# Side-chain swaps in an antibody Fv against argininosuccinate lyase 2

The target, from *Mesorhizobium japonicum* argininosuccinate lyase 2 (argH2): ATELQRHSIPIPETWLATSIRDVENILAHGTLPVVVKPVSGSGSSGVRLCDSAAAAIAGFNSAKSVLQDQVDLPSPDILIQQYVEGKEYSAEIIAYDGKLHCLGILAKHKGPPPCFVEVGHDFPAPLLEPSLQELASFASGAVSALGLEFGPAHVEFVITESGPVIIEVNPRLAGGMIPVMLSHALGTSILDMVIRLYA

The starting antibody Fv: VH: QITLKESGPTLVKPTQTLTLTCTVSGFSLGQYGMHWIRQPPGKALEWLGVIFSGGSTYYNAAFMSRLTITKDNSKNQVVLTMNNMDPVDTATYYCARKQWFVGYFDYWGQGTLVTVSS VL: DIQMTQSPSSLSASVGDRVTITCKASQDIRNYVAWYQQKPGKAPKLLIYDASRLETGVPDRFSGSGYGTDFTFTISSLQPEDIATYFCQQYQNLPYTFGQGTKLEIK

Computed backbone of the complex, before any changes:
């Protein structure tokens, strides 16, 4: 996360909270709404959009309960992250031989707040070709800034009034049905492409 | 406040290479692409190409054999290089910025007239 | 490449007149058209985008319409400060292309 800030790549403002008092202090100086989520966890477990201090405190307690089931953690921390409003997209990048290849830009469809359950994806995203080229360059720039030189990367971002903001960069294939959707749409197996990179 | 300013030579001889620099402020070249557009005297604007925020480029096919666009995000500079200049390349050269997801330009440099003659 | 053909190439009108300029695209570009005003020695200024939407700070005497291939730009009541060259631009596809311009003069 901080590596992206060093390269001037936009990310949402993020804080750590270990107590309800931390939550209150962050909200006294920050701007609602915020996303409250556990520092560690699988998928979107314990993630909640909060548009009030009461909701943020409830979200903190809920996220802390998820972390408390993980006895390995010495001190469970909760992330509070500025909510970035906008349409969500993802990019699937392959890094190989010093070059980055964007396989495609996908638009995400989410369920209603506060949980934002993913309900589907569109490939290609319903944007004009010049706009898709702009996003591909942005996503590839983020991957390059992190120094990924080899292998797949899954980039998640949100489009705001002032441009895209990176939510997450994962050095792995996308989860769910995205690799299958891309393989079908592109007419080649994405898994075979990745296996050949490592062969 | 967003500003764009072109700089470079105003007179170039035929066959020489033109190098123009666009210096920007008020926004990040890591977030916005930069376009080059020229206007021959009394003629239509011609879109030359773009360098996108992530560093990739796209050039108008009519110019791509002699055109290179590069940038340095830390210096807020975008550089246009055009080889083998000819008198027909005499034009005012603009750098321009647009908002995401649109193709129209809301910020233009003041332009620099480049004359190509012996 | 998408060709933008603009007419007329020049136009002379009186203050208060309704002025109309047209632009035709060589293929369907839906509403991805912008209109610019350019005064001598100055950079272009955006007036209209998405064929019909007025840019912030632009007087409402300027308007645009059209969809597909045929587009119209209108000044409802010409003012002395409107002396300029006006041109359209398509932005559906790269390379972006521009109309050749209409030079507007006051009688």
């Amino acid at each position: 996360a901080t590596e992206l800030q060093r390269h001037s790549i936009p990310i949402p403002e993020t804080w750590l909270a270990t107590s309800i008092r931390d939550v209150e202090n962050i909200l006294a100086h920050g701007t609602l709404p915020v996303v409250v989520k556990p520092v560690s966890g699988s998928g979107s477990s314990g993630v909640r959009l909060c548009d009030s201090a009461a909701a943020a405190i409830a979200g903190f307690n809920s996220a802390k309960s998820v972390l408390q089931d993980q006895v390995d953690l010495p001190s469970p921390d909760i992330l509070i992250q500025q909510y970035v409003e906008g349409k969500e997209y993802s990019a699937e990048i392959i890094a190989y031989d010093g070059k980055l290849h964007c396989l495609g830009i996908l638009a995400k469809h989410k369920g209603p707040p506060p949980c934002f359950v993913e309900v589907g994806h569109d490939f290609p995203a319903p944007l004009l070709e010049p706009s898709l080229q702009e996003l591909a360059s942005f996503a590839s720039g983020a991957v390059s800034a992190l120094g990924l030189e080899f292998g797949p990367a899954h980039v998640e971002f949100v489009i705001t009034e002032s441009g895209p903001v990176i939510i997450e960069v994962n050095p792995r294939l996308a989860g769910g049905m995205i690799p299958v959707m891309l393989s079908h749409a592109l007419g080649t197996s994405i898994l075979d492409m990745v296996i050949r990179l490592y062969a | 406040q967003i500003t764009l300013k072109e700089s470079g030579p105003t007179l170039v001889k035929p066959t020489q290479t033109l190098t123009l620099t666009c210096t920007v402020s008020g926004f990040s070249l890591g977030q916005y692409g930069m376009h080059w557009i020229r206007q021959p005297p009394g003629k239509a604007l011609e879109w030359l190409g773009v360098i996108f925020s992530g560093g990739s480029t796209y050039y108008n096919a009519a110019f791509m054999s002699r055109l290179t666009i590069t940038k340095d995000n830390s210096k807020n500079q975008v550089v246009l290089t055009m080889n083998n200049m000819d008198p027909v390349d005499t034009a005012t050269y603009y750098c321009a910025r647009k908002q995401w997801f649109v193709g129209y330009f809301d910020y233009w440099g003041q332009g620099t007239l480049v004359t190509v003659s012996s | 490449d998408i060709q933008m053909t603009q007419s007329p190439s020049s136009l002379s009108a009186s203050v208060g007149d309704r002025v109309t300029i047209t632009c035709k695209a060589s293929q369907d570009i839906r509403n991805y058209v912008a209109w610019y005003q350019q005064k001598p020695g100055k950079a272009p200024k955006l007036l209209i985008y998405d064929a019909s939407r007025l840019e912030t700070g632009v007087p409402d005497r300027f308007s645009g319409s059209g969809y597909g291939t045929d587009f119209t730009f209108t000044i409802s009541s010409l003012q002395p400060e409107d002396i300029a060259t006006y041109f359209c631009q398509q932005y559906q596809n790269l390379p972006y292309t521009f109309g050749q311009g209409t030079k507007l003069e006051i009688k």

Binder residues are marked HC (heavy chain) or LC (light chain), and numbering runs sequentially along each chain rather than by an antibody scheme.

The site centers on a target helix that carries Pro130, Ser131, Gln133, Glu134, Leu135, Ser137 and Phe138. Around it, the target's strands contribute Tyr89 and Ile159, and its loops contribute Pro10, Leu127, Leu128, Ser162 and Pro164.

Each variant is made from, and compared with, the best design so far, called the parent. All structures and binding outcomes here are computed, and none has been measured.

## 1. HC Y32T

HC Tyr32, in CDR-H1, hydrogen-bonds to the backbone of target Ser162. With threonine, predicted binding is about unchanged, and the parent stays. The model cannot place this variant reliably, so its contacts offer no explanation.

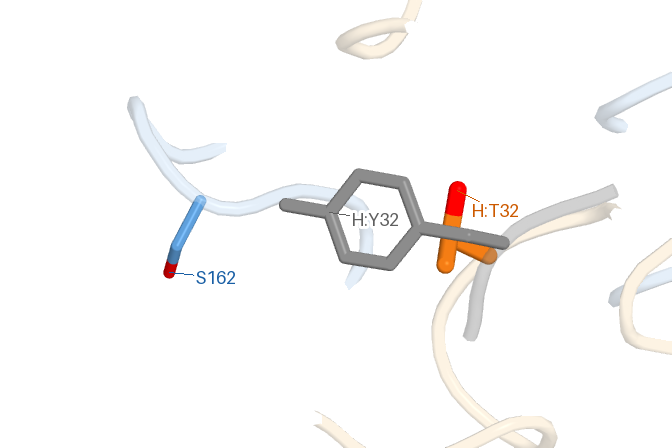
HC Y32T near target Ser162, with the old side chain gray, the new one orange and target residues blue. The close-ups each come from a single predicted structure, whose polar contacts are dashed; the text counts only contacts that most of the models share.

## 2. HC F52H

In CDR-H2, HC Phe52 lies against target Gln133, Glu134 and Ser137. The swap is predicted to be harmless, but it is not carried forward. Histidine keeps those contacts and adds a hydrogen bond to Gln133, while CDR-H1 gains contacts with the target's loops. Either flat ring seems able to cover this stretch of helix.

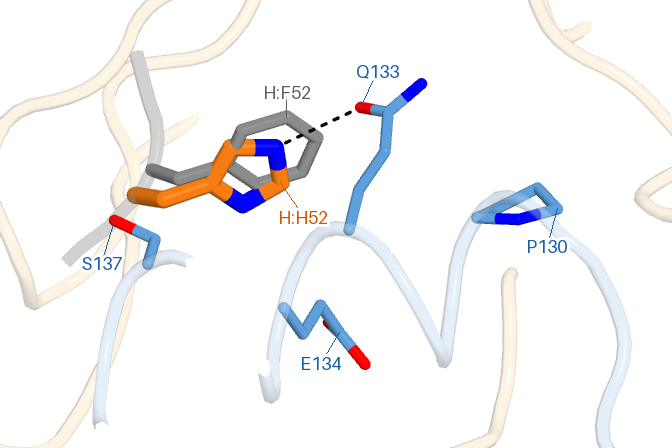
HC F52H with target Pro130, Gln133, Glu134 and Ser137.

## 3. LC Q92H

LC Gln92, in CDR-L3, only grazes target Leu128 and Pro130. Predicted affinity is about the same with histidine, so the parent stands. The new ring makes equally faint contact, which probably explains the result. CDR-H1 again gains contacts, without evident benefit.

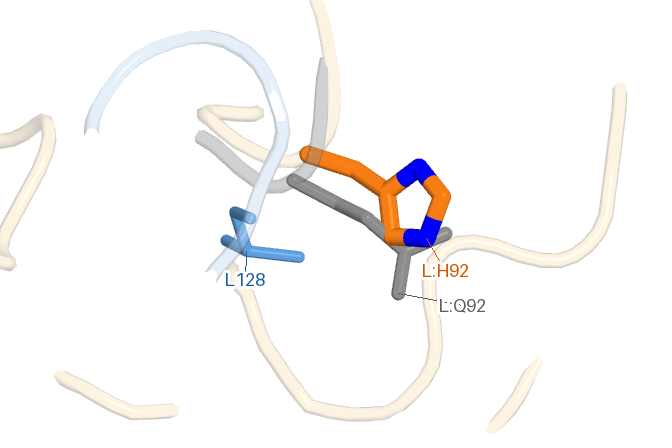
LC Q92H beside target Leu128.

## 4. LC Q92Y

The same LC Gln92, at the fringe of target Leu128 and Pro130, now becomes tyrosine. Predicted binding is improved, and this variant becomes the parent. Tyrosine rests against Leu128, suggesting that its larger ring covers a hydrophobic surface that glutamine and histidine hardly reach.

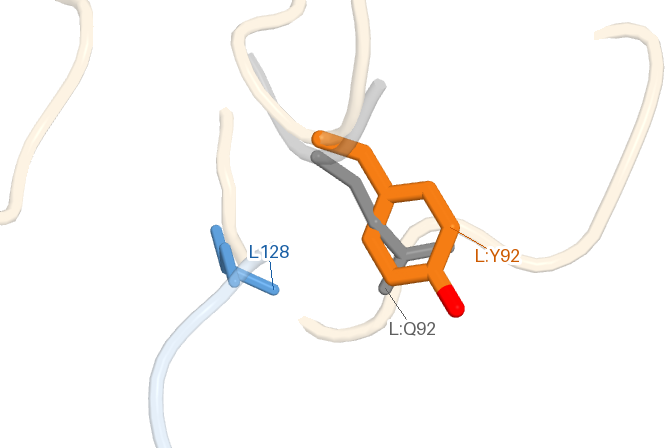
LC Q92Y beside target Leu128.

## 5. LC Y32I

LC Tyr32, in CDR-L1, also leans on target Leu128. Isoleucine leaves predicted binding essentially unchanged and is not kept. It preserves the contact with Leu128, so nonpolar surface may matter more here than the ring or its hydroxyl.

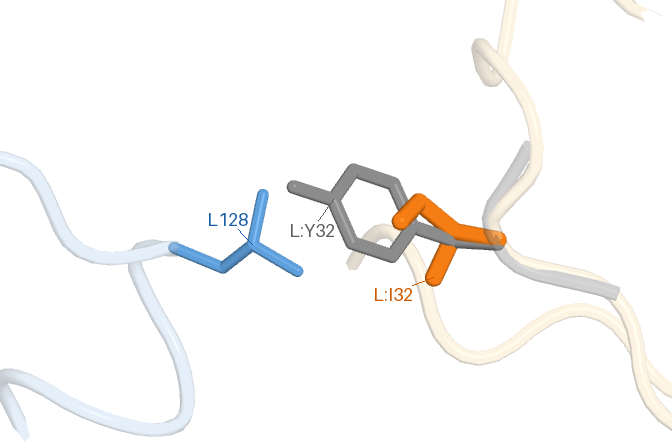
LC Y32I beside target Leu128.

## 6. HC F101S

HC Phe101, in CDR-H3, nestles among target Leu127, Ser131, Leu135 and Ile159. Predicted affinity is lower with serine, and the parent is retained. The serine's backbone hydrogen-bonds to target Ser131, but the side-chain packing disappears. Vacating this largely hydrophobic patch probably costs more than that bond and some new HC Gln31 contacts return.

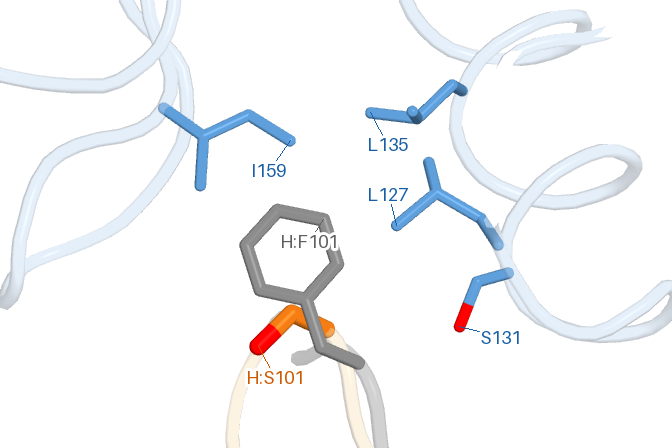
HC F101S among target Leu127, Ser131, Leu135 and Ile159.

## 7. HC G54E

The backbone of HC Gly54, in CDR-H2, hydrogen-bonds to target Ser137. By the model, the glutamate variant is far less likely to bind, and it is dropped. No dependable bound structure emerges. The loop may sit too close to the helix to accommodate a side chain.

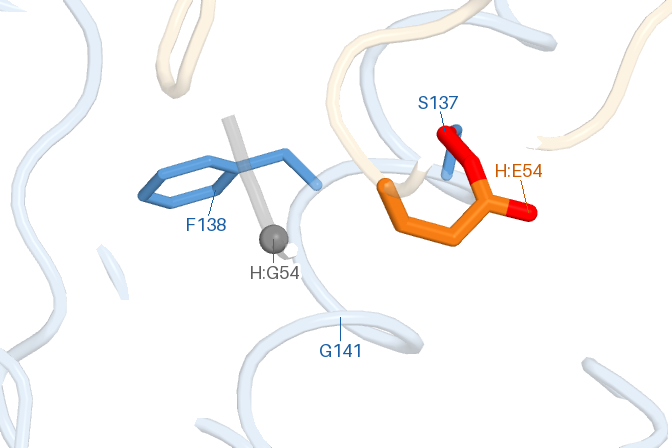
HC G54E near target Ser137, Phe138 and Gly141.

## 8. HC G54S

Serine, a much smaller and uncharged residue, now replaces HC Gly54, the backbone partner of target Ser137. Predicted binding is greatly reduced, so glycine stays. The complex is again too uncertain to read. Since serine shares glutamate's fate, charge alone is an unlikely cause. The position may lack room, or need a backbone conformation that only glycine adopts easily.

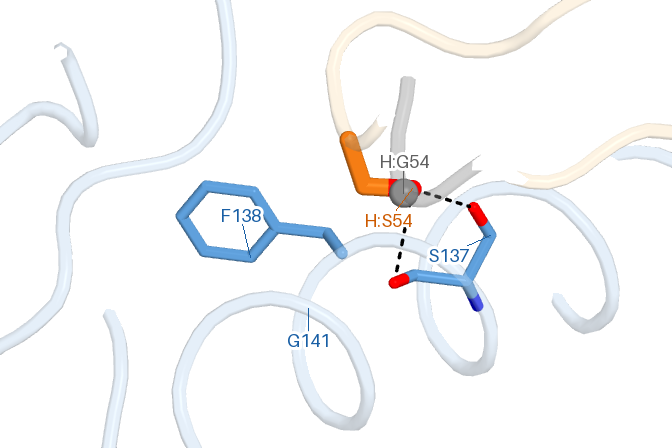
HC G54S near target Ser137, Phe138 and Gly141.

## 9. HC F101L

Leucine replaces HC Phe101, whose ring contacts target Leu127, Ser131, Leu135 and Ile159. The swap is predicted to be helpful and joins LC Q92Y in the parent.

Leucine keeps target Leu135 and Ile159, trades Leu127 for Tyr89, and hydrogen-bonds through its backbone to Ser131 and Glu134. Neighboring HC Trp100 leaves target Gly163 and reaches Ile159. A branched hydrophobic side chain plausibly fills the patch, as serine cannot, while letting the loop settle better than the rigid ring does.

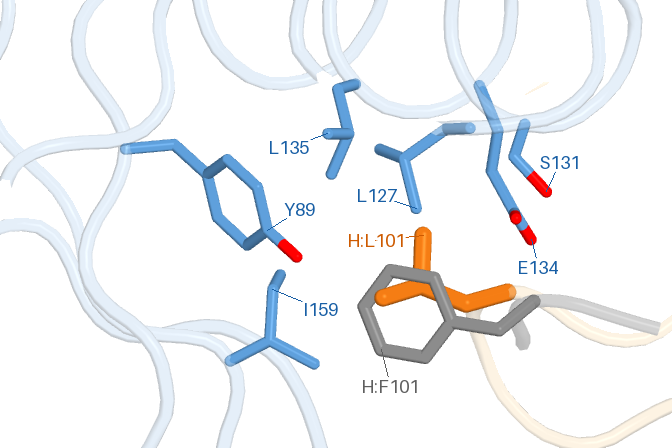
HC F101L among target Tyr89, Leu127, Ser131, Glu134, Leu135 and Ile159.

## 10. LC R30L

LC Arg30, in CDR-L1, just brushes target Leu128. Leucine makes no appreciable difference to predicted affinity, and the parent stays. It has no consistent target contact, and some CDR-H1 hydrogen bonds are lost or rearranged. The position seems too peripheral for a hydrophobic side chain to help.

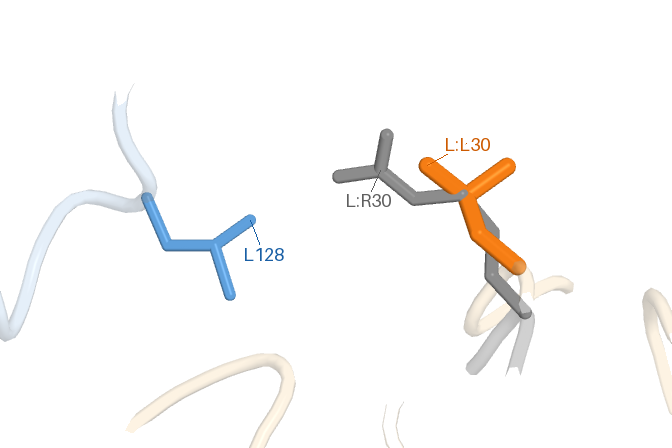
LC R30L near target Leu128.

## 11. HC G54Y and HC L101N

HC Gly54, bonded to target Ser137, becomes tyrosine, while HC Leu101, seated against target Tyr89, Leu135 and Ile159, becomes asparagine. Predicted affinity is far lower, and neither swap is kept. The model gives no trustworthy arrangement for the complex. Losing the glycine and putting a polar amide in a hydrophobic patch both echo earlier setbacks, but their shares cannot be separated.

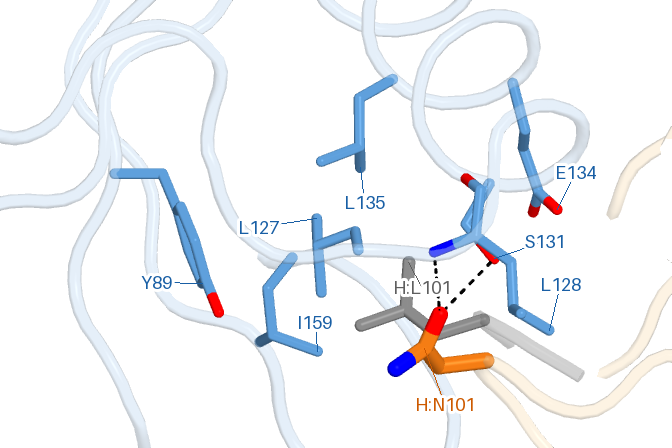
HC L101N among target Tyr89, Leu127, Leu128, Ser131, Glu134, Leu135 and Ile159.

## 12. HC Q31S and HC F52W

In the parent, HC Gln31 of CDR-H1 touches target Pro10 and Pro164 and hydrogen-bonds to the Ser162 backbone. HC Phe52 covers target Gln133, Glu134 and Ser137. With both swaps the variant is more likely to bind, by the model, and becomes the parent.

HC Ser31 retains only the Pro164 contact. HC Trp52 covers the same helix residues and hydrogen-bonds to Gln133. Histidine makes that bond without benefit, so any help from tryptophan may owe more to its broader ring. Neither swap is tested alone, so neither can claim the gain.

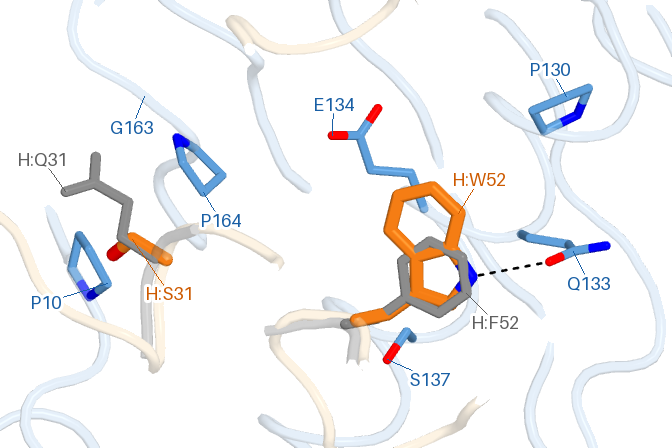
HC F52W and HC Q31S with target Pro10, Gln133, Glu134, Ser137 and Pro164.

## 13. LC Y96V

LC Tyr96, in CDR-L3, sits against target Pro130. Valine is predicted to be harmful, and tyrosine remains. The shorter side chain makes no lasting contact with the target. Aromatic rings stack well against proline, and losing that contact is the likely cost.

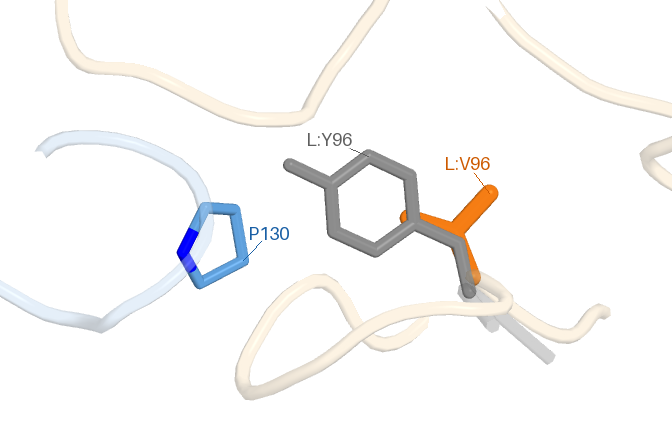
LC Y96V beside target Pro130.

## 14. HC S53W

HC Ser53, in CDR-H2, makes only glancing contact with target Ser137 and Phe138. Predicted binding is reduced with tryptophan, so the parent stands. The new ring reaches target Ile9, Phe138 and Gly141. However, HC Ser31 loses target Pro164, HC Trp100 trades Ile159 for Gly163, and HC Leu101 loses Tyr89. The added bulk may shift the other loops out of place.

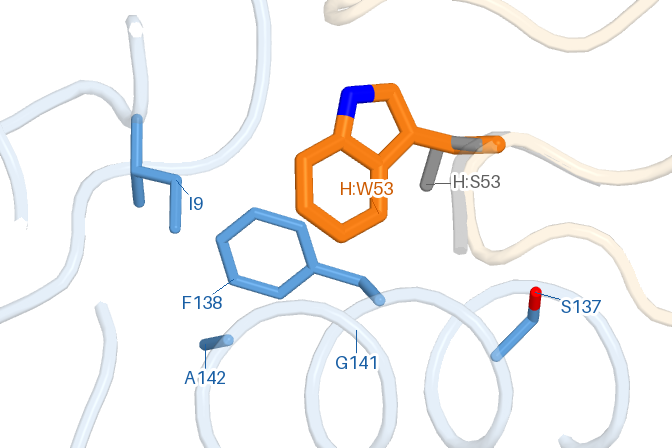
HC S53W with target Ile9, Ser137, Phe138, Gly141 and Ala142.

## The best design

Variant 12 is the best overall, carrying HC Q31S, HC F52W, HC F101L and LC Q92Y. Its predicted binding is greatly improved over the start, although the modelled interface is only moderately confident.

Its sequence: VH: QITLKESGPTLVKPTQTLTLTCTVSGFSLGSYGMHWIRQPPGKALEWLGVIWSGGSTYYNAAFMSRLTITKDNSKNQVVLTMNNMDPVDTATYYCARKQWLVGYFDYWGQGTLVTVSS VL: DIQMTQSPSSLSASVGDRVTITCKASQDIRNYVAWYQQKPGKAPKLLIYDASRLETGVPDRFSGSGYGTDFTFTISSLQPEDIATYFCQQYYNLPYTFGQGTKLEIK

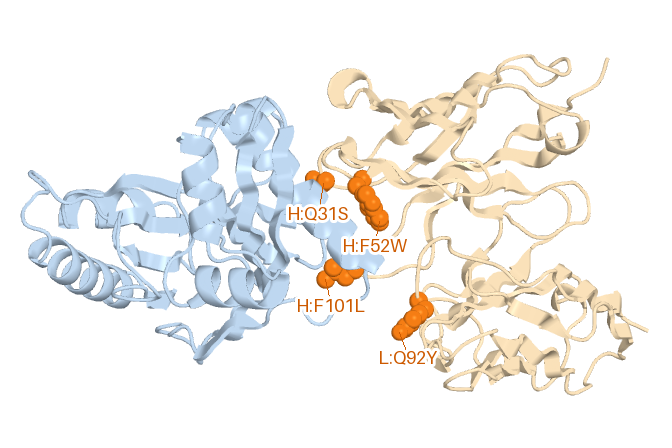
The whole complex, with the target pale blue, the binder pale orange and side chains that differ from the start as orange spheres.

## What this target wants from a binder

The predictions favor a hydrophobic CDR-H3 against target Leu135, Phe138 and Ile159, supplied by HC Trp100 and HC Leu101. At HC 101, leucine is preferred to phenylalanine, and phenylalanine to serine. HC Lys98 forms a salt bridge with target Glu134, though neither it nor HC Trp100 is varied.

Along the helix, they favor glycine at HC 54 and accept every ring tried at HC 52, with tryptophan plus HC Ser31 the best combination. In the light chain, they favor tyrosine at LC 92 for target Leu128 and at LC 96 for target Pro130, while LC 32 accepts tyrosine or isoleucine.

The changes to avoid, by the model, are a side chain at HC 54, a small polar residue at HC 101, great bulk at HC 53 and a short side chain at LC 96.